Design review of a minibinder against a pyridoxamine 5'-phosphate oxidase domain protein

The starting design was a helical minibinder of 65 residues, set against a pyridoxamine 5'-phosphate oxidase N-terminal domain-containing protein from Arcobacteraceae. All structures and binding outcomes here were computed, and none was measured in an assay.

Target sequence: MGIFTQEHLTVREKYGTTNQAEMVFSYMDTTSLSDRMIGFIESINYFFLATSSKEGRTNVNFKGTKSKRLIKVLDKNRLIFPDFNGNGILHSVGDILSNPNVGLLVIDFSKDIRIKINGKAKIIDDKEIISSYLDYFDSFNFSRLIEVEIDYVIPNCSANLSVVRDSILDKGNKV

Starting binder sequence: PSEEHMEFMVSLLLDRLKAKYATTTDGDIKRKAQAAIDKAKEILANKDYSLASIEALQKLVDPVL

Predicted starting complex, target first:
Amino acid sequence: MGIFTQEHLTVREKYGTTNQAEMVFSYMDTTSLSDRMIGFIESINYFFLATSSKEGRTNVNFKGTKSKRLIKVLDKNRLIFPDFNGNGILHSVGDILSNPNVGLLVIDFSKDIRIKINGKAKIIDDKEIISSYLDYFDSFNFSRLIEVEIDYVIPNCSANLSVVRDSILDKGNKV
Amino acid sequence: PSEEHMEFMVSLLLDRLKAKYATTTDGDIKRKAQAAIDKAKEILANKDYSLASIEALQKLVDPVL
């Protein structure tokens, strides 16, 4: 499993979740975006970005916009978003230059829909490319784009019908 | 879960079933995948996310995936 290590396999066995994890993986393709996922990702106006330094020190940033267009999906394996200008620390950008591994949590709290994405990022600062995206993102407040090539994608409760069945049964028992 | 959450989930499952249908060389699995695809499409079209519908879908999906 591309992003998993022996430690992940070991803890699944230790805690008895190996079959549950295999069911999740059988129910979905974790290697690319489906059309439904693309629609969701392009509809949101905030997400969380995780980066790491070369040494593994983690960083988490909120990314948001007032417009509806924050992420553009380029194809089933690639997406792009602006690095809006801020306080100039450039924590995520510096991390990405030394460690391209990133995580995204794309979430709509009102619908309880979220997609977790892992991939490799690169920084785009070519002015012609930046200019070509100003209309899509409805903003002039960025001088960098971050492009992510997707290694792994998993939505919450994606094809886990057992979780849905249990949720329906629990509603009948509430109060 | 909300209707939007359920629609999202069943749609993702439908995409996975279509991929299985397209790639399998086992005729029995292909037939079963088609049955699961048809049921998922029915649920989405009718917006019927009842327990009975979800359990029926699960029974069709489990031998395929």

The binder met the target with helices 1 and 3. On helix 1, F8 and L12 covered a largely nonpolar patch formed by target R36, M37, F40, I113, I115 and P155. To either side, binder H5, D15 and R16 made hydrogen bonds. Helix 3 lay against target L161, R165 and I168, and the binder's C-terminal end reached target Y27. This design was the first lead, and a script chose each set of mutations to the current lead.

1. Basically, H5F pushed predicted binding nowhere. On helix 1, histidine had hydrogen-bonded to the backbone of target D112 and touched C157. Phenylalanine gave up that bond and lay against target P155, N156 and C157. The pose shifted, and binder F8 lost target F40 and I115, so gains and losses may have cancelled. The mutation was not kept.

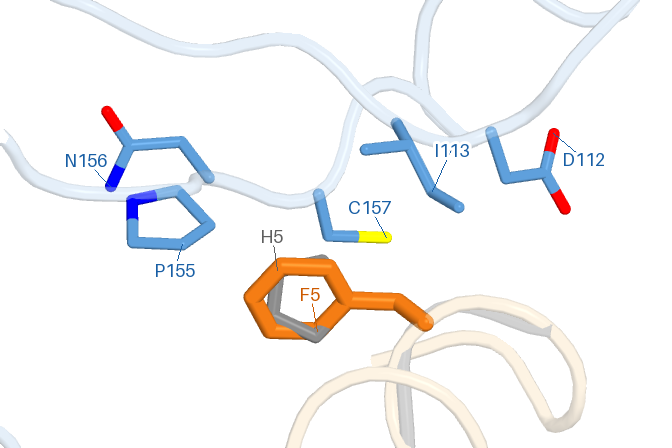
H5F with target D112, I113, P155, N156 and C157, the old binder laid onto the new pose, showing the old side chain in gray, the new one in orange and target residues in blue. Throughout, dashed lines are the polar contacts of just the one model drawn; only those that persist from model to model count as bonds in the text.

2. Predicted binding to the target under R16N was preserved. Arginine, on helix 1, had bonded to the backbone of target S26 while resting on Y27 and M28. Asparagine kept both neighbours and bonded to the backbone of target Y27 instead, which suggested that this pose did not need the positive charge. The lead stayed as it was.

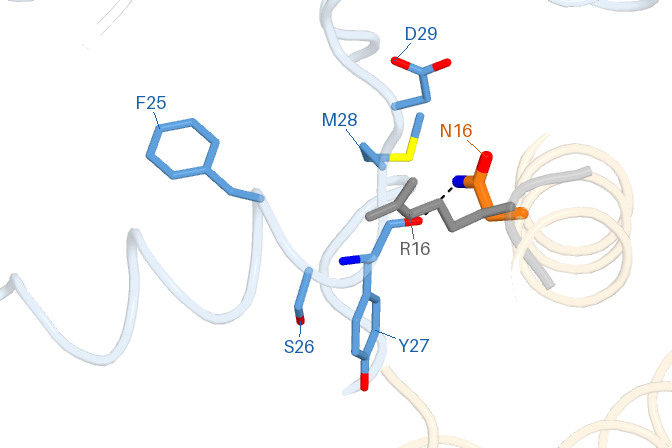
R16N beside target S26, Y27 and M28.

3. Versus the current lead, D15Y with L51W was predicted to bind worse. Binder D15, on helix 1, had hydrogen-bonded to target S34, and binder L51, on helix 3, had touched target R165 and I168. The mutant could not be placed reliably. Either bulky ring might have been hard to accommodate, but their effects could not be separated, and both were dropped.

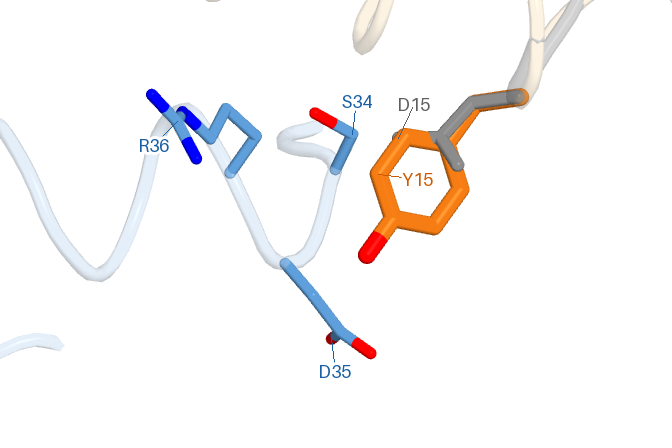
D15Y near target S34, D35 and R36, with the mutant laid onto the earlier design's pose.

4. If I had to sum up the predicted effect of H5L in a word, it would be neutral. Leucine exchanged histidine's bond to the target D112 backbone and its contact with C157 for packing against D112 and I113. Binder Q58 also lost its bond to target S162. Nonpolar contact again seemed able to stand in for the histidine's bond. The starting design remained the lead.

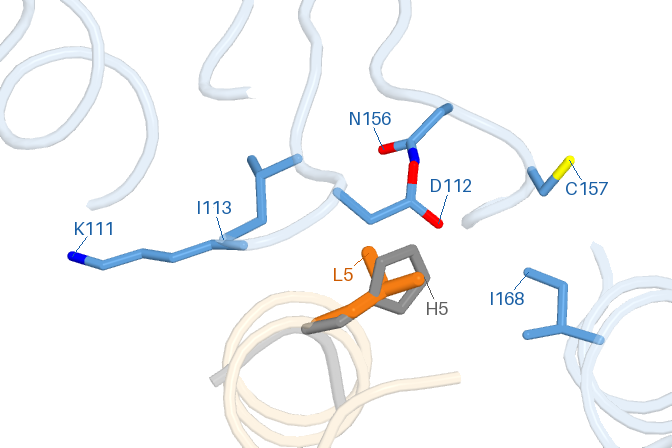
H5L among target K111, D112, I113 and C157.

5. Binding to the target after L13W: improved, as modelled. Leucine on helix 1 had touched target L161, whereas tryptophan lay against target Y27. The pose shifted, so that binder H5 bonded to target N156 and binder M9 moved from target C157 and V164 to P155. The gain may have come from the aromatic pairing, the new seating or both. This mutant became the current lead.

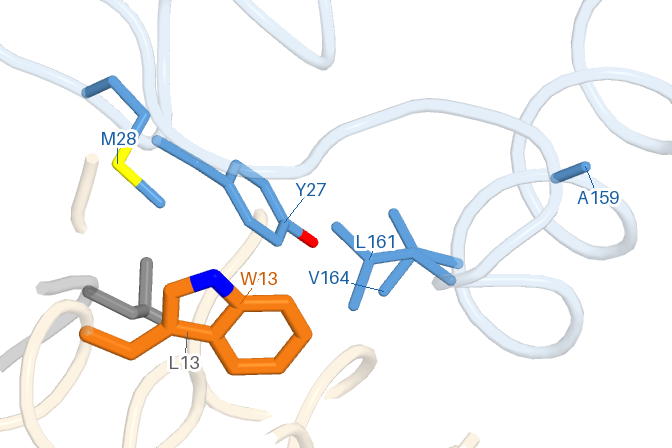
L13W with target Y27, M28, L161 and V164.

6. Basically, H5M with L12M pushed predicted binding far downward. Binder H5 had bonded to target N156 and the D112 backbone, while binder L12 had sat among target M28, R36, M37 and P155. No dependable pose emerged. Methionine could not have replaced the histidine's hydrogen bonds, a possible cause, although neither mutation was isolated here. The pair was discarded.

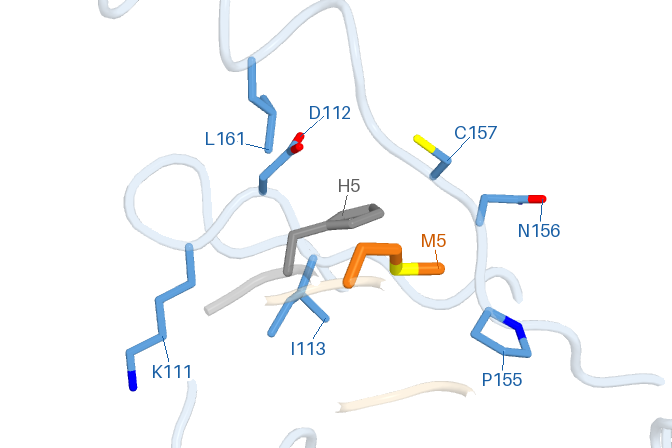
H5M near target D112, P155, N156 and C157.

7. Predicted binding under H5F, W13L and Q58L together was improved, and the pose shifted again. F5 traded histidine's bonds for contact with target A21, P155, N156 and C157. The restored L13 met target V24 and M28 in place of Y27. On helix 3, L58 lost glutamine's bond to target S167, kept Y27 and added M23. This mutant differed from the neutral first mutant only by Q58L, so a nonpolar residue at 58 appeared to help, at least alongside F5. All three mutations were carried forward.

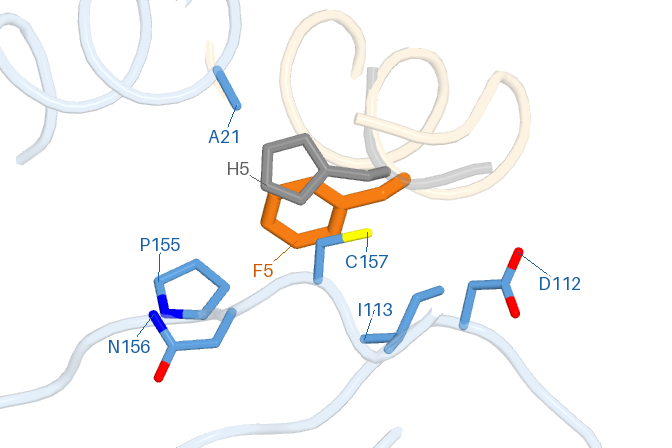
H5F with target A21, P155, N156 and C157, the old binder laid onto the new pose.

8. Versus the current lead, L12M was predicted to bind better. Methionine kept leucine's contacts with target R36 and M37 and reached S34 in place of M28. Binder F8 gained target M37, while binder M9 lost target V24. The longer, more flexible side chain may have fitted this patch more closely, which suggested that the sixth mutant had suffered from H5M or from its different background. M12 joined the lead.

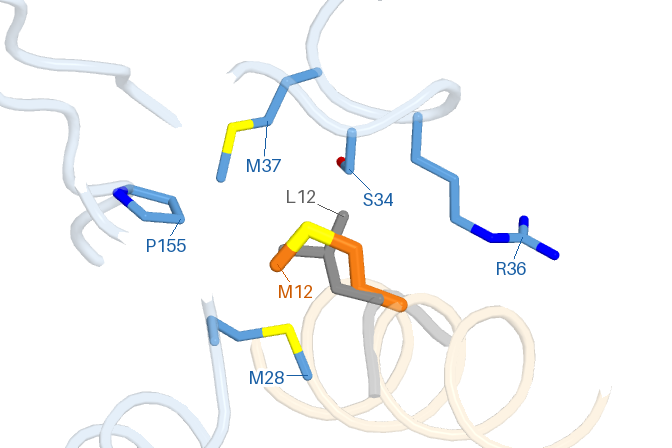
L12M among target M28, S34, R36, M37 and P155.

9. Summed up briefly, the prediction for L13I, L51D and I54V together was much worse. In the lead, L13 had touched target V24 and M28, L51 target Q20 and M23, and I54 target Q20 and V24. The mutant had no trustworthy pose. Adding a charge while reshaping and shrinking two other nonpolar side chains plausibly spoiled this packing, but no single mutation could be blamed. None was kept.

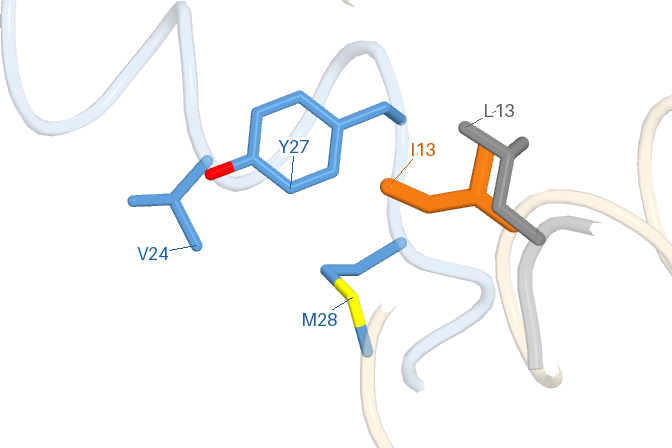
L13I beside target V24, Y27 and M28.

10. Binding to the target after S11E with L51F: sharply reduced, by prediction. On helix 1, serine had rested against target R36, and glutamate added a salt bridge to it. Phenylalanine at 51 made no lasting contact where leucine had met target Q20 and M23, and binder P1 lost target N19 and A21. The lost packing may have outweighed the new charge pair, though each mutation's share was unknown. The lead was unchanged.

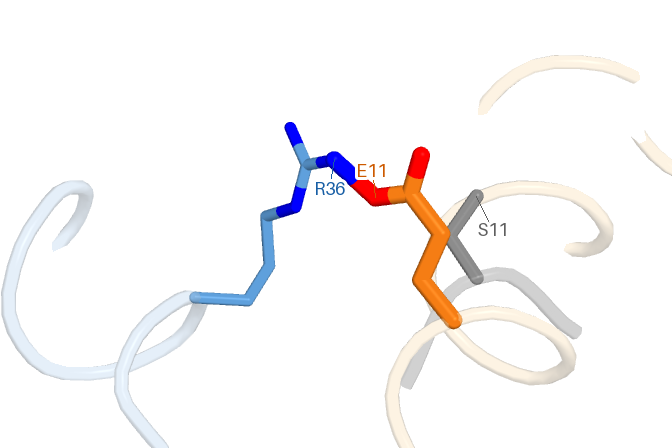
S11E next to target R36.

11. Basically, D15Y pushed expected binding steeply downward. In the current lead, D15 formed a salt bridge with target R36, which a neutral tyrosine could not make, and the mutant could not be positioned with confidence. Since the third mutant had also carried D15Y and fallen behind, a small acidic residue seemed to suit this site better than a large ring. D15 stayed.

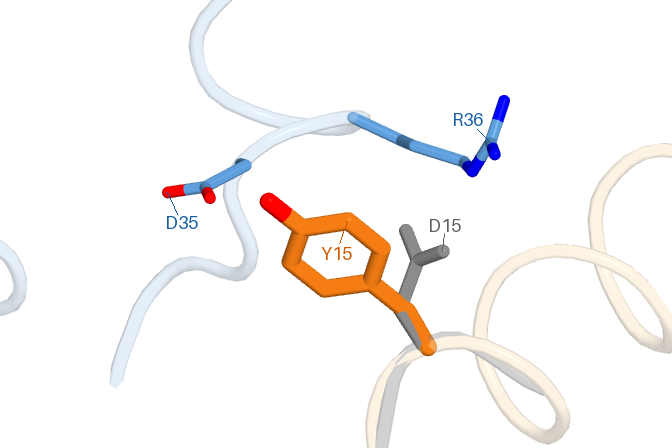
D15Y near target D35 and R36, with the mutant laid onto the earlier design's pose.

12. Computed binding to the target under S11G was preserved. Serine had leaned on target R36, and glycine hydrogen-bonded to the same residue through its own backbone. The serine side chain therefore appeared dispensable, but the mutation was not adopted on this result.

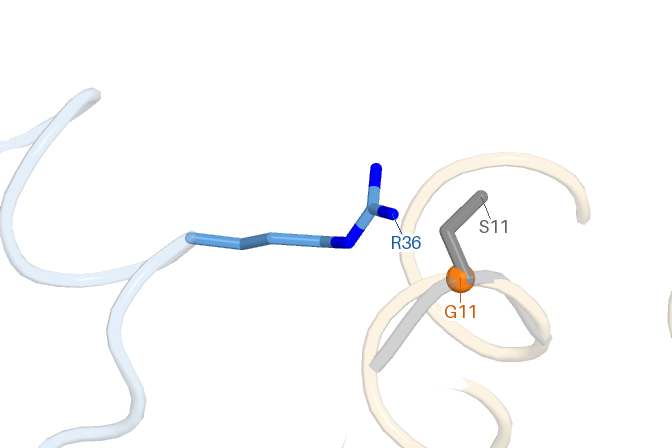
S11G next to target R36.

13. Versus the current lead, P1Y was predicted to bind far worse. Proline at the binder's N-terminus had touched target N19, A21 and C157. Tyrosine kept all three and added a hydrogen bond to N19, while binder E4 gained target I113. These contacts did not explain the drop. P1 was retained.

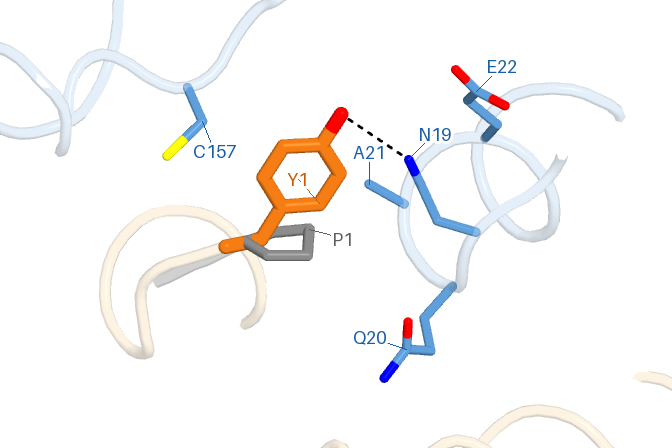
P1Y with target N19, Q20, A21 and C157.

14. In a word, the prediction for I54N was worse. Isoleucine on helix 3 had sat against target Q20 and V24, whereas asparagine bonded to target Y27. Binder M9 and L13 also gained target Y27, but binder P1 and F5 both lost target A21. The polar side chain may have drawn the binder away from useful nonpolar contacts. The lead kept I54.

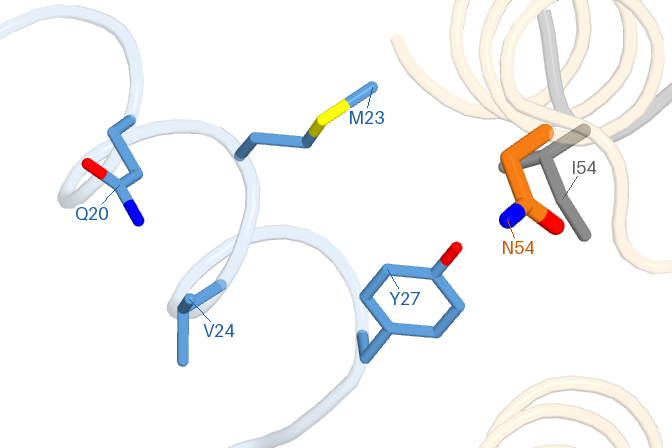
I54N among target Q20, M23, V24 and Y27.

15. Binding to the target after L51W with I54Y: greatly reduced, as computed. The two aliphatic residues on helix 3 had covered target Q20, M23 and V24, and with rings in their place no reliable pose was found. There may have been too little room against that target helix, although either mutation could have been responsible. Both were dropped.

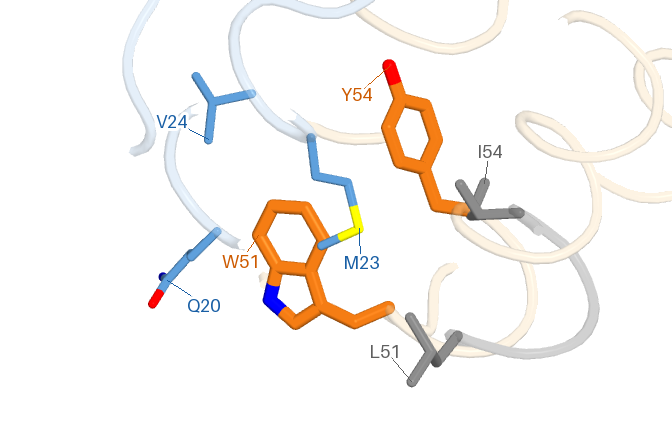
L51W and I54Y facing target Q20, M23 and V24.

16. Basically, S11G with R16K pushed predicted binding upward. G11 again replaced serine's contact with target R36 by a backbone hydrogen bond. K16 kept arginine's bond to the target Y27 backbone and added contact with target M28. Because S11G alone had been neutral on the same lead, the gain probably came from lysine, by itself or together with glycine. Both mutations were carried forward.

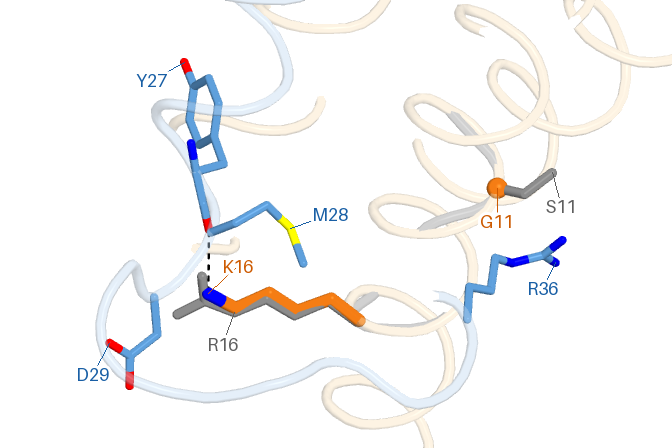
R16K and S11G with target Y27, M28, D29 and R36.

That last mutant was the best design overall. It differed from the start by H5F, S11G, L12M, R16K and Q58L, was predicted to bind far better, and had a confidently modelled interface.

Final binder sequence: PSEEFMEFMVGMLLDKLKAKYATTTDGDIKRKAQAAIDKAKEILANKDYSLASIEALLKLVDPVL

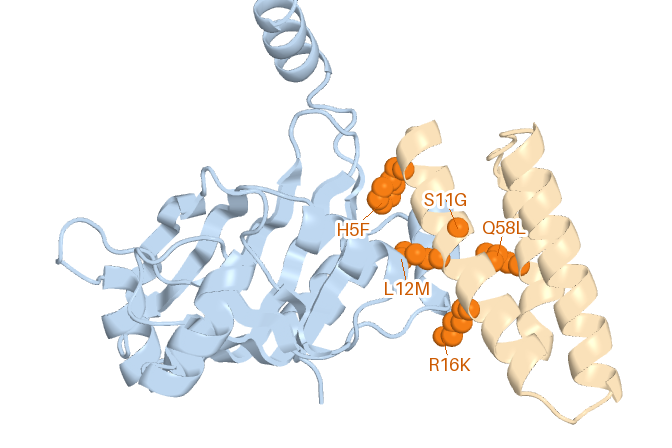
The whole final complex, with the target in pale blue, the binder in pale orange and the side chains that differ from the start as orange spheres.

For this target, the predictions favored a nonpolar face on binder helix 1, where F5, F8, M9 and M12 together covered target A21, F25, M37, I113 and P155 through C157. Methionine did better than leucine at 12 in the later pose, while phenylalanine at 5 brought no gain alone. On helix 3 they favored medium-sized aliphatic side chains, L51, I54 and L58, along target Q20, M23, V24 and Y27. Binder L13 also met target V24, though tryptophan had served well at 13 in an earlier pose.

Around this core, the predictions favored aspartate at binder position 15 to pair with target R36, a small residue at 11, and lysine at 16, tested only with G11, to reach the target Y27 backbone and M28. They disfavored tyrosine at 1 or 15, asparagine at 54, and every tested combination that put a ring or a charge at 51. An added hydrogen bond or salt bridge was a poor guide by itself, since several mutants gained one and were still predicted to bind worse.